Side-chain swaps in a minibinder against an Oscillibacter cyclophilin-like protein

The starting design is a 94-residue minibinder that lays its last strand along a strand of its target, a cyclophilin-like domain-containing protein from Oscillibacter. All structures and effects described here are model predictions, untested by experiment.

Target sequence: MANTTVLVKFPGQALCYMKVPTDRIEEIYESIAGLQSTEVDIFSLYRGFYYIPMDKNRGRKKLPANMTAYLVDSAGEMGVVDITGVFVICKLPKGLLHPMADMTPEDTEQVIKLLQN

Starting binder: MRFTIDEVVVASEAGRSLTFPIAELNADSEIVEAYVVFPGERRRAETPEELKRLARRRPDRLVFYFRLRDGRRVTLRIMEDEDGPWRIRLRFER

A model of the two together, with the target as the first chain:
Amino acid sequence: MANTTVLVKFPGQALCYMKVPTDRIEEIYESIAGLQSTEVDIFSLYRGFYYIPMDKNRGRKKLPANMTAYLVDSAGEMGVVDITGVFVICKLPKGLLHPMADMTPEDTEQVIKLLQN
Amino acid sequence: MRFTIDEVVVASEAGRSLTFPIAELNADSEIVEAYVVFPGERRRAETPEELKRLARRRPDRLVFYFRLRDGRRVTLRIMEDEDGPWRIRLRFER
């Protein structure tokens, strides 16, 4: 059984580490929230790091404000994203269709630079 | 269709272009088909150059069908999201 450390961010709480019993992103909703889904909505933070909002109905709900992400695309342009509700940050060093790897404290330090309350 | 592509630039309604580096997705998989979807129209891209050109015309979404090395199929959709950057939706099939 593969286990992977991911970050979870609850609104109003510090980032926390969570060990999930999978290295496959298609299992992330079941592993964290017990939700069966064959679809994953995922967003790039920067190369190798992605975030997954855990509420799939977020566009139809008023979710608590969580964090602002400052994203730089490959052209060097800065984007601003207001993330609502619970989200997960995961590391996919070989890309979206490959297994997750553990988030380390060093990875967290890099990711935090892109995030603001 | 079987092609590789390193990145695609997608123009949004707000005028911002978002760049998606796709090269990592091609490393151990094949793009079987690629589509650019506009209101009322779905256009199959026949070449990487055509895909790149169509993506700059403010599509509703891009759709890629991948075949993984283990035989699984994955549909990848890049679409505009109400709350932020373009969303990537993956559907893993058998």

The binder's Ile88, Leu90 and Phe92 form backbone hydrogen bonds with the target's Ile42, Val40 and Thr38, respectively. Between them, binder Arg87 and Arg89 make salt bridges to target Asp41. At one end of this pairing, binder Asp81 and Pro85 rest on target Phe43, and Asp81 also bridges to target Arg58. The binder's Phe66, Leu68, Val74 and Phe92 gather around Leu97 in a target loop.

Each candidate is made from the best design so far, called the parent, and is compared with it.

1. Carrying Asp83Ile and Phe92Ala, the modelled complex appears far less stable than the parent's. In the parent, binder Phe92 lies against target Ile25, Glu26 and Leu97, while Asp83, in a binder loop, only grazes target Val81 and Asp82. The candidate cannot be placed reliably on the target, so its contacts are unknown. Alanine may leave too little hydrophobic bulk at the strand's end, or isoleucine may suit the loop poorly, but the two effects cannot be separated.

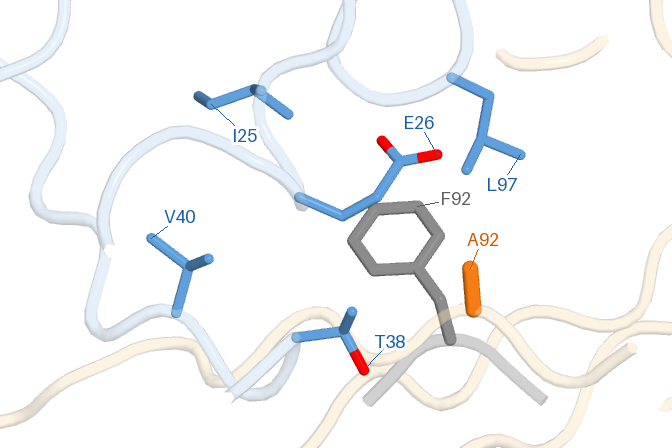
Phe92Ala is shown with the old side chain in gray, the new one in orange, and target Ile25, Glu26, Thr38, Val40 and Leu97 in blue. In every panel, a dashed line is a polar contact in that particular model; the text goes by what most predictions agree on, which may be fewer bonds.

2. Due to Ser29Val, the predicted interaction is reinforced. Serine at this binder loop position only brushes target Leu97, whereas valine settles against it. Trading a small polar side chain for a branched hydrocarbon probably covers the leucine better and shields more nonpolar surface from water. This candidate becomes the parent.

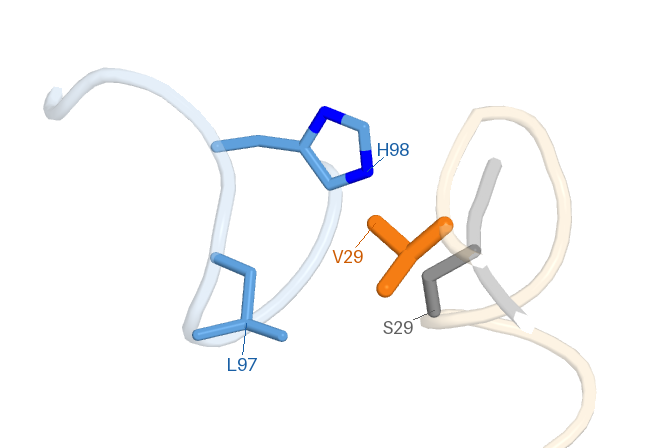
Ser29Val is shown beside target Leu97 and His98.

3. Against the target, the Leu90Phe candidate is predicted to perform far worse than the parent. Binder Leu90 sits midway along the pairing strand, with its backbone bonded to target Val40 and its side chain against target Leu97. With phenylalanine, no dependable bound arrangement emerges. A plausible reading is that the rigid ring does not fit the space available when the strands are paired. Leucine stays.

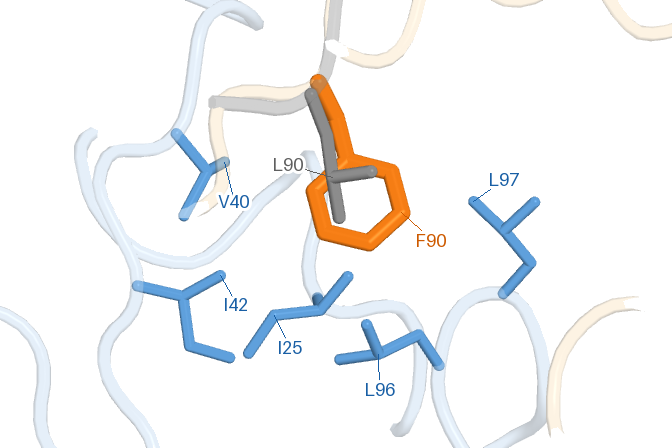
Leu90Phe is shown among target Ile25, Val40, Ile42, Leu96 and Leu97.

4. The bottom line on Leu90Met is that predicted binding is essentially unaffected. Methionine keeps the backbone bond to target Val40 and leans on target Leu96 in place of Leu97. Being flexible, nonpolar and close to leucine in size, it seems to fill the same space about equally well. The parent is retained.

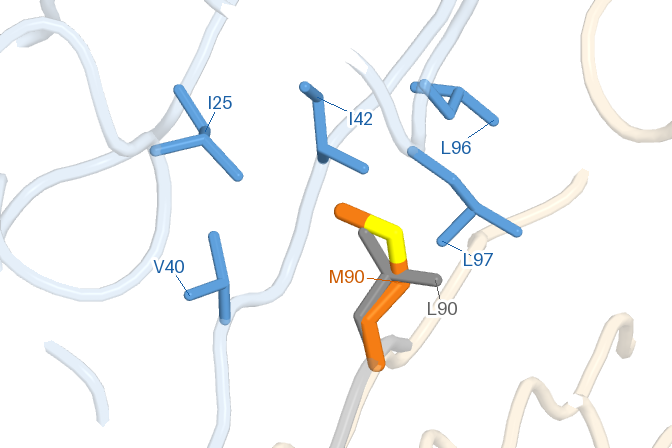
Leu90Met is shown with target Val40, Ile42, Leu96 and Leu97.

5. The candidate with Phe66Leu and Arg87Lys is a keeper, expected to bind the target better. On the binder's fifth strand, the smaller Leu66 gives up most of phenylalanine's contact with target Leu97. On the pairing strand, Lys87 still lies against target Asp41 and Phe43, near the like-charged target Arg58, but lacks arginine's salt bridge to Asp41 in this model. Elsewhere, binder Thr19 regains a hydrogen bond to target Ser74, and binder Arg89 gains a salt bridge to target Glu39. The local contacts do not explain the improvement, which may reflect a small resettling of the interface. Neither swap can be credited alone, and both carry forward.

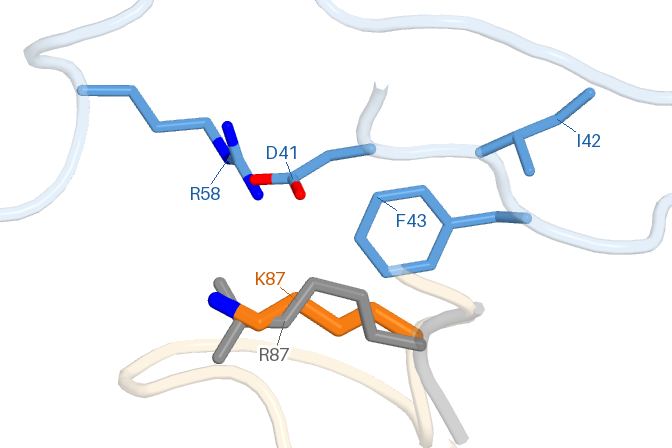
Arg87Lys is shown with target Asp41, Ile42, Phe43 and Arg58.

6. Predicted affinity for the candidate with Phe20Tyr and Val74Glu goes down sharply. Phe20, on the binder's second strand, rests on target Leu96, which tyrosine hardly reaches. Val74, on the sixth strand, has only slight contact with target Leu97 in the parent, and glutamate there puts a negative charge near target Glu26. Binder Phe92 also loses its contact with target Leu97. Charge repulsion and added polarity beside the two target leucines are both plausible causes, and neither swap is kept.

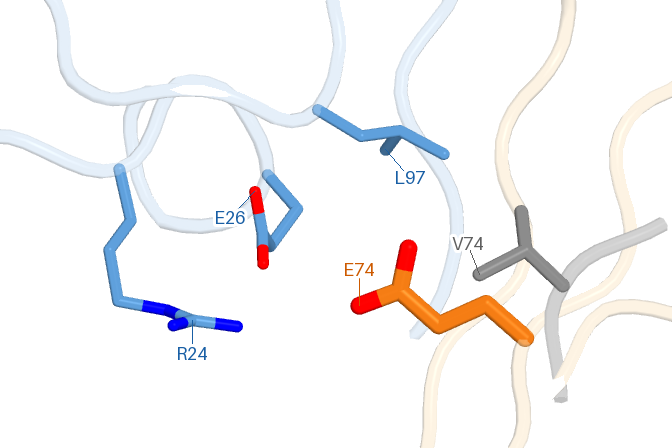
Val74Glu is shown near target Arg24, Glu26 and Leu97.

7. Carrying Pro85Ile, the modelled complex appears about as stable as the parent's. At the start of the binder's pairing strand, either residue covers target Phe43 and Val81. Further along, binder Leu90 takes over from Ile88 in side-chain contact with target Ile42. Position 85 seems to work through its nonpolar surface, with no special need for the proline ring. The parent is unchanged.

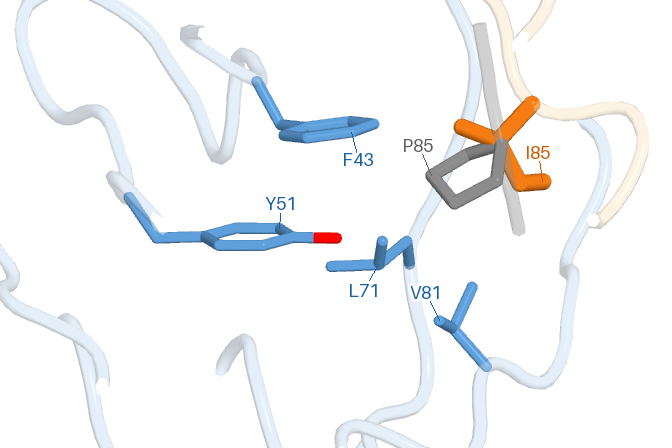
Pro85Ile is shown with target Phe43, Tyr51, Leu71 and Val81.

8. Due to Asn26Leu, the computed interaction is strengthened. Asparagine in this binder loop has no lasting target contact, and leucine only skims target Leu97. The larger change is in its neighbours: binder Leu25 now lies against target Tyr50 and forms a backbone hydrogen bond with target Leu96, while binder Glu24 bridges to target Arg47. Binder Phe20, Ile88 and Leu90 each give up some hydrophobic contact. The swap probably acts indirectly, favoring a placement that brings the loop onto the target. This candidate becomes the parent.

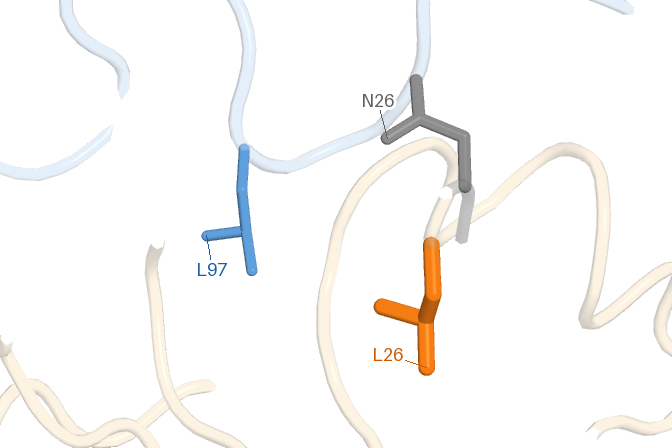
Asn26Leu is shown near target Leu97, with the old binder laid onto the new pose.

9. Against the target, the Ser17Thr candidate is predicted to perform on par with the parent. On the binder's second strand, serine grazes target Ala75 and threonine grazes target Asp73. A salt bridge between binder Arg91 and target Glu39 disappears without evident cost. Position 17 looks too peripheral for an extra methyl group to matter, and serine stays.

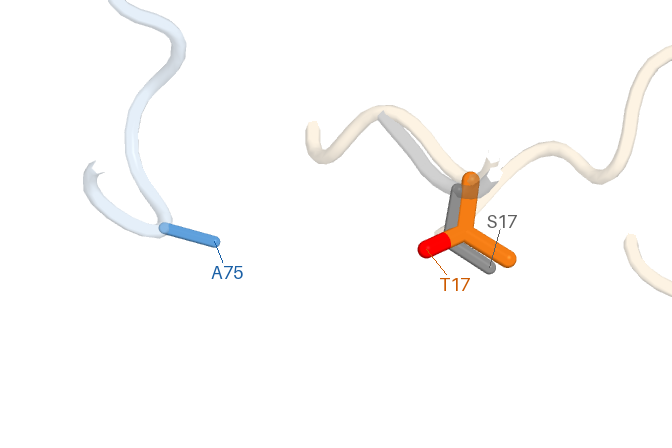
Ser17Thr is shown beside target Ala75.

10. The bottom line on Ala27Gln with Asp81Leu is much poorer predicted binding. In the binder loop, Gln27 keeps alanine's backbone hydrogen bond to target His98 and also reaches target Lys94, lying along it and bonding to its backbone. On the binder's sixth strand, Leu81 still touches target Phe43 but cannot make aspartate's salt bridge to target Arg58. Losing that pair is the likelier cause, especially as it leaves Arg58 near binder Lys87 with less negative charge to offset them. A cost from glutamine cannot be excluded, and both swaps are dropped.

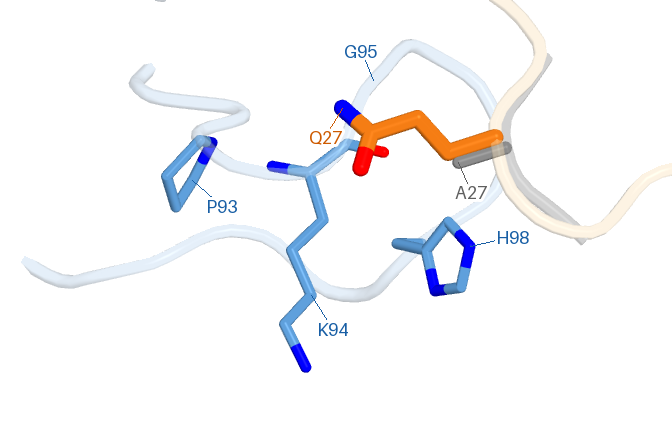
Ala27Gln is shown with target Pro93, Lys94, Gly95 and His98.

11. The candidate with Leu76Ile and Phe92Leu brings no real gain or loss in predicted binding. Position 76, on the binder's sixth strand, loses a faint contact with target Leu96. Binder Leu92 only brushes target Thr38, giving up phenylalanine's backbone bond there and its contacts with target Glu26 and Leu97. Meanwhile, binder Asp28 gains a hydrogen bond to target His98, and binder Leu90 settles against target Val40. These gains may compensate, and an aromatic ring at position 92 appears dispensable in this combination. The parent stands.

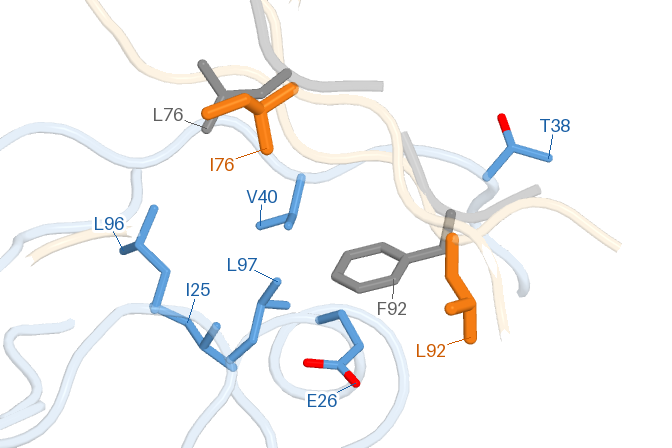
Phe92Leu and Leu76Ile are shown with target Glu26, Thr38, Val40, Leu96 and Leu97.

12. Predicted affinity for the candidate with Leu25Pro and Lys87Arg falls steeply. Binder Leu25 lies against target Tyr50 and Leu96 and bonds to the Leu96 backbone, whereas proline holds no steady contact. The salt bridges from binder Glu24 to target Arg47 and from binder Arg89 to target Glu39 also go. Binder Arg87 makes the same contacts as lysine, which in this parent does bridge to target Asp41. Suspicion therefore falls mainly on proline, which lacks a backbone amide hydrogen and restricts the loop's shape, though it is not tried alone. Neither swap is kept.

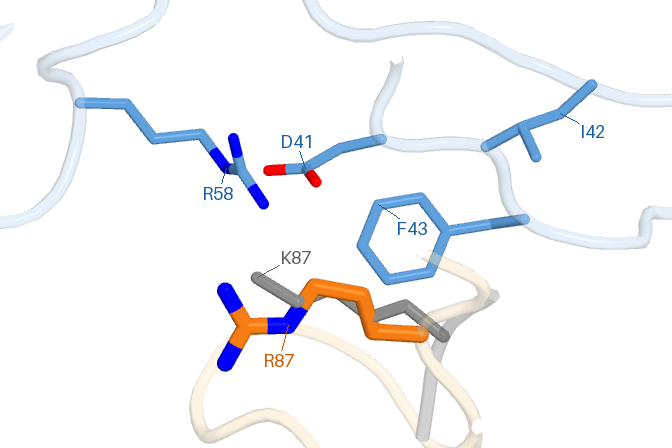
Lys87Arg is shown with target Asp41, Ile42, Phe43 and Arg58.

13. Carrying Ser17Phe and Lys87Met, the modelled complex appears about as stable as the parent's. Despite its size, binder Phe17 merely skims target Ala75, as serine does. Binder Met87 stays against target Asp41 and Phe43, shedding both the salt bridge to Asp41 and the repulsion from target Arg58. Those changes may roughly cancel, which suggests that a charge at position 87 is optional. The parent is retained.

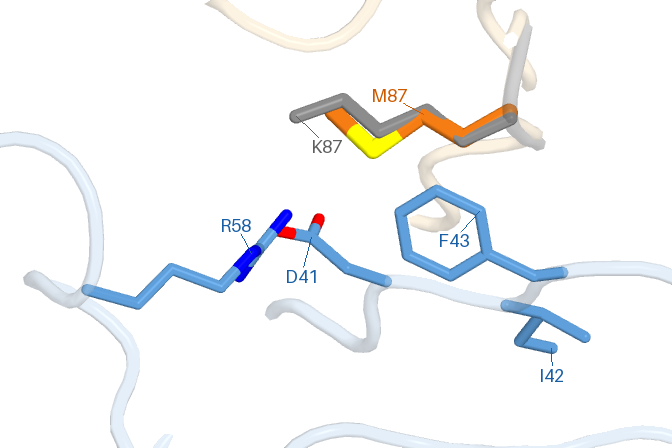
Lys87Met is shown beside target Asp41, Phe43 and Arg58.

14. Due to Leu25Ile and Lys87Arg together, the predicted interaction is undermined. Binder Ile25 keeps both its backbone bond and its side-chain contact with target Leu96, but no longer reaches target Tyr50. Binder Arg87 again matches lysine's contacts, and binder Arg89 again loses its bridge to target Glu39. The setback is smaller than in candidate 12, which differs only by having proline at position 25, so keeping hold of Leu96 probably matters. The remaining loss could come from the missing Tyr50 contact, from the arginine, or from both. The parent stays.

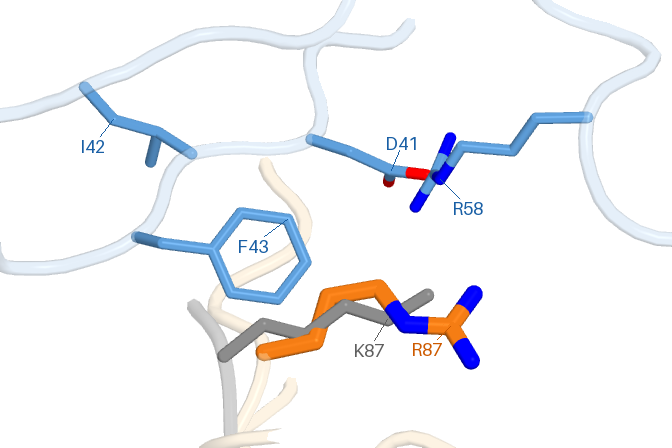
Lys87Arg is shown near target Asp41, Phe43 and Arg58.

15. Against the target, the Leu90Arg candidate is predicted to perform far worse than the parent. Arginine preserves leucine's backbone bond to target Val40 and its contact with target Ile42. It even adds a salt bridge to target Glu26 and a hydrogen bond to the backbone of target Leu96, although binder Arg89 loses its bridge to target Glu39. The likely explanation is that burying a large charged group among hydrophobic residues costs more than the new polar contacts repay. Leucine is kept.

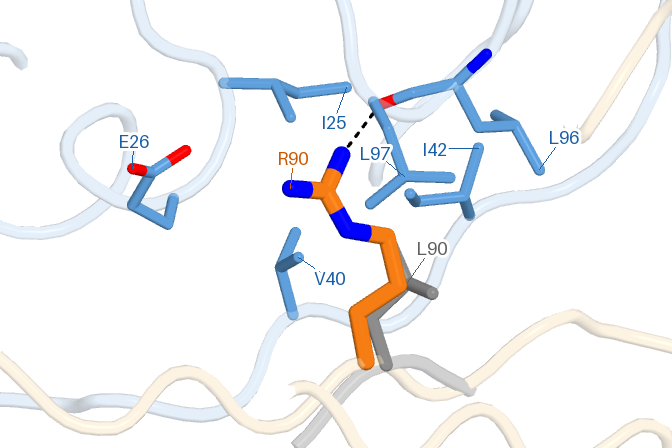
Leu90Arg is shown among target Glu26, Val40, Ile42, Leu96 and Leu97.

16. The bottom line on Leu25Phe with Arg91Ser is that predicted binding stays about the same. Binder Phe25 reproduces leucine's contacts with target Tyr50 and Leu96, including the backbone bond. On the pairing strand, Ser91 offers target Glu39 a hydrogen bond in place of arginine's salt bridge and broader contact. Binder Ile88 and Leu90 regain contact with target Ile42 and Leu97, respectively, while binder Asp28 comes away from target His98. The pair seems tolerated because both positions keep their partners, but it is not carried forward.

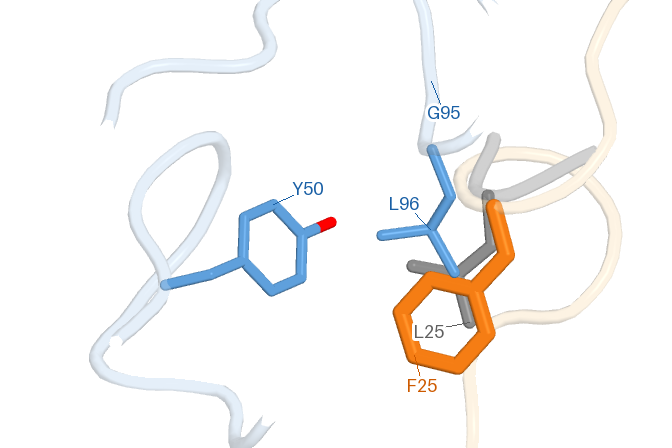
Leu25Phe is shown with target Tyr50, Gly95 and Leu96.

The best design overall is candidate 8, which carries Asn26Leu, Ser29Val, Phe66Leu and Arg87Lys. It is predicted to bind far better than the starting design, and its interface is modelled with confidence.

Final binder: MRFTIDEVVVASEAGRSLTFPIAELLADVEIVEAYVVFPGERRRAETPEELKRLARRRPDRLVFYLRLRDGRRVTLRIMEDEDGPWKIRLRFER

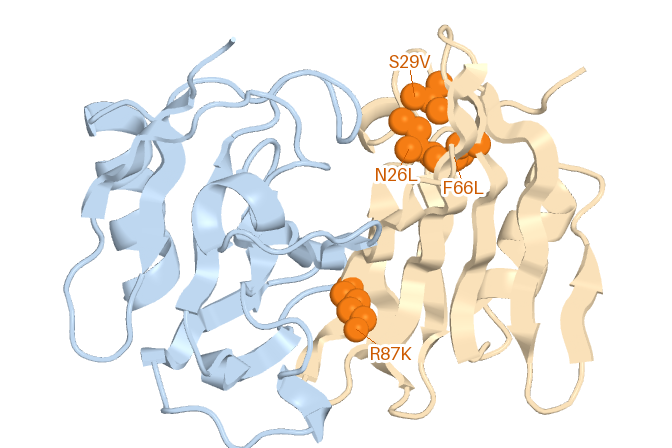
The whole final complex is shown with the target in pale blue, the binder in pale orange, and the side chains that differ from the start as orange spheres.

For this target, the predictions favor a binder strand that pairs with target Thr38, Val40 and Ile42 and carries hydrophobic side chains at binder positions 88, 90 and 92. Position 90 is selective and does best with leucine or methionine. Position 92 accepts phenylalanine or, in the combination tried, leucine. Around target Phe43, the favored binder has proline or isoleucine at 85, lysine or methionine at 87, and aspartate at 81 to meet target Arg58. Binder Arg89 and a polar residue at 91 complement the acidic face formed by target Glu39 and Asp41.

The predictions also favor a binder loop seated on target Leu96 and Leu97. This calls for leucine at 26, valine at 29, and a residue at 25, such as leucine or phenylalanine, that reaches target Tyr50 while bonding to the Leu96 backbone. They argue most directly against phenylalanine or arginine at binder position 90. On the less certain evidence of paired swaps, they also disfavor proline or isoleucine at 25 alongside arginine at 87, alanine at 92, loss of the acid at 81, and a new acid at 74 beside target Glu26.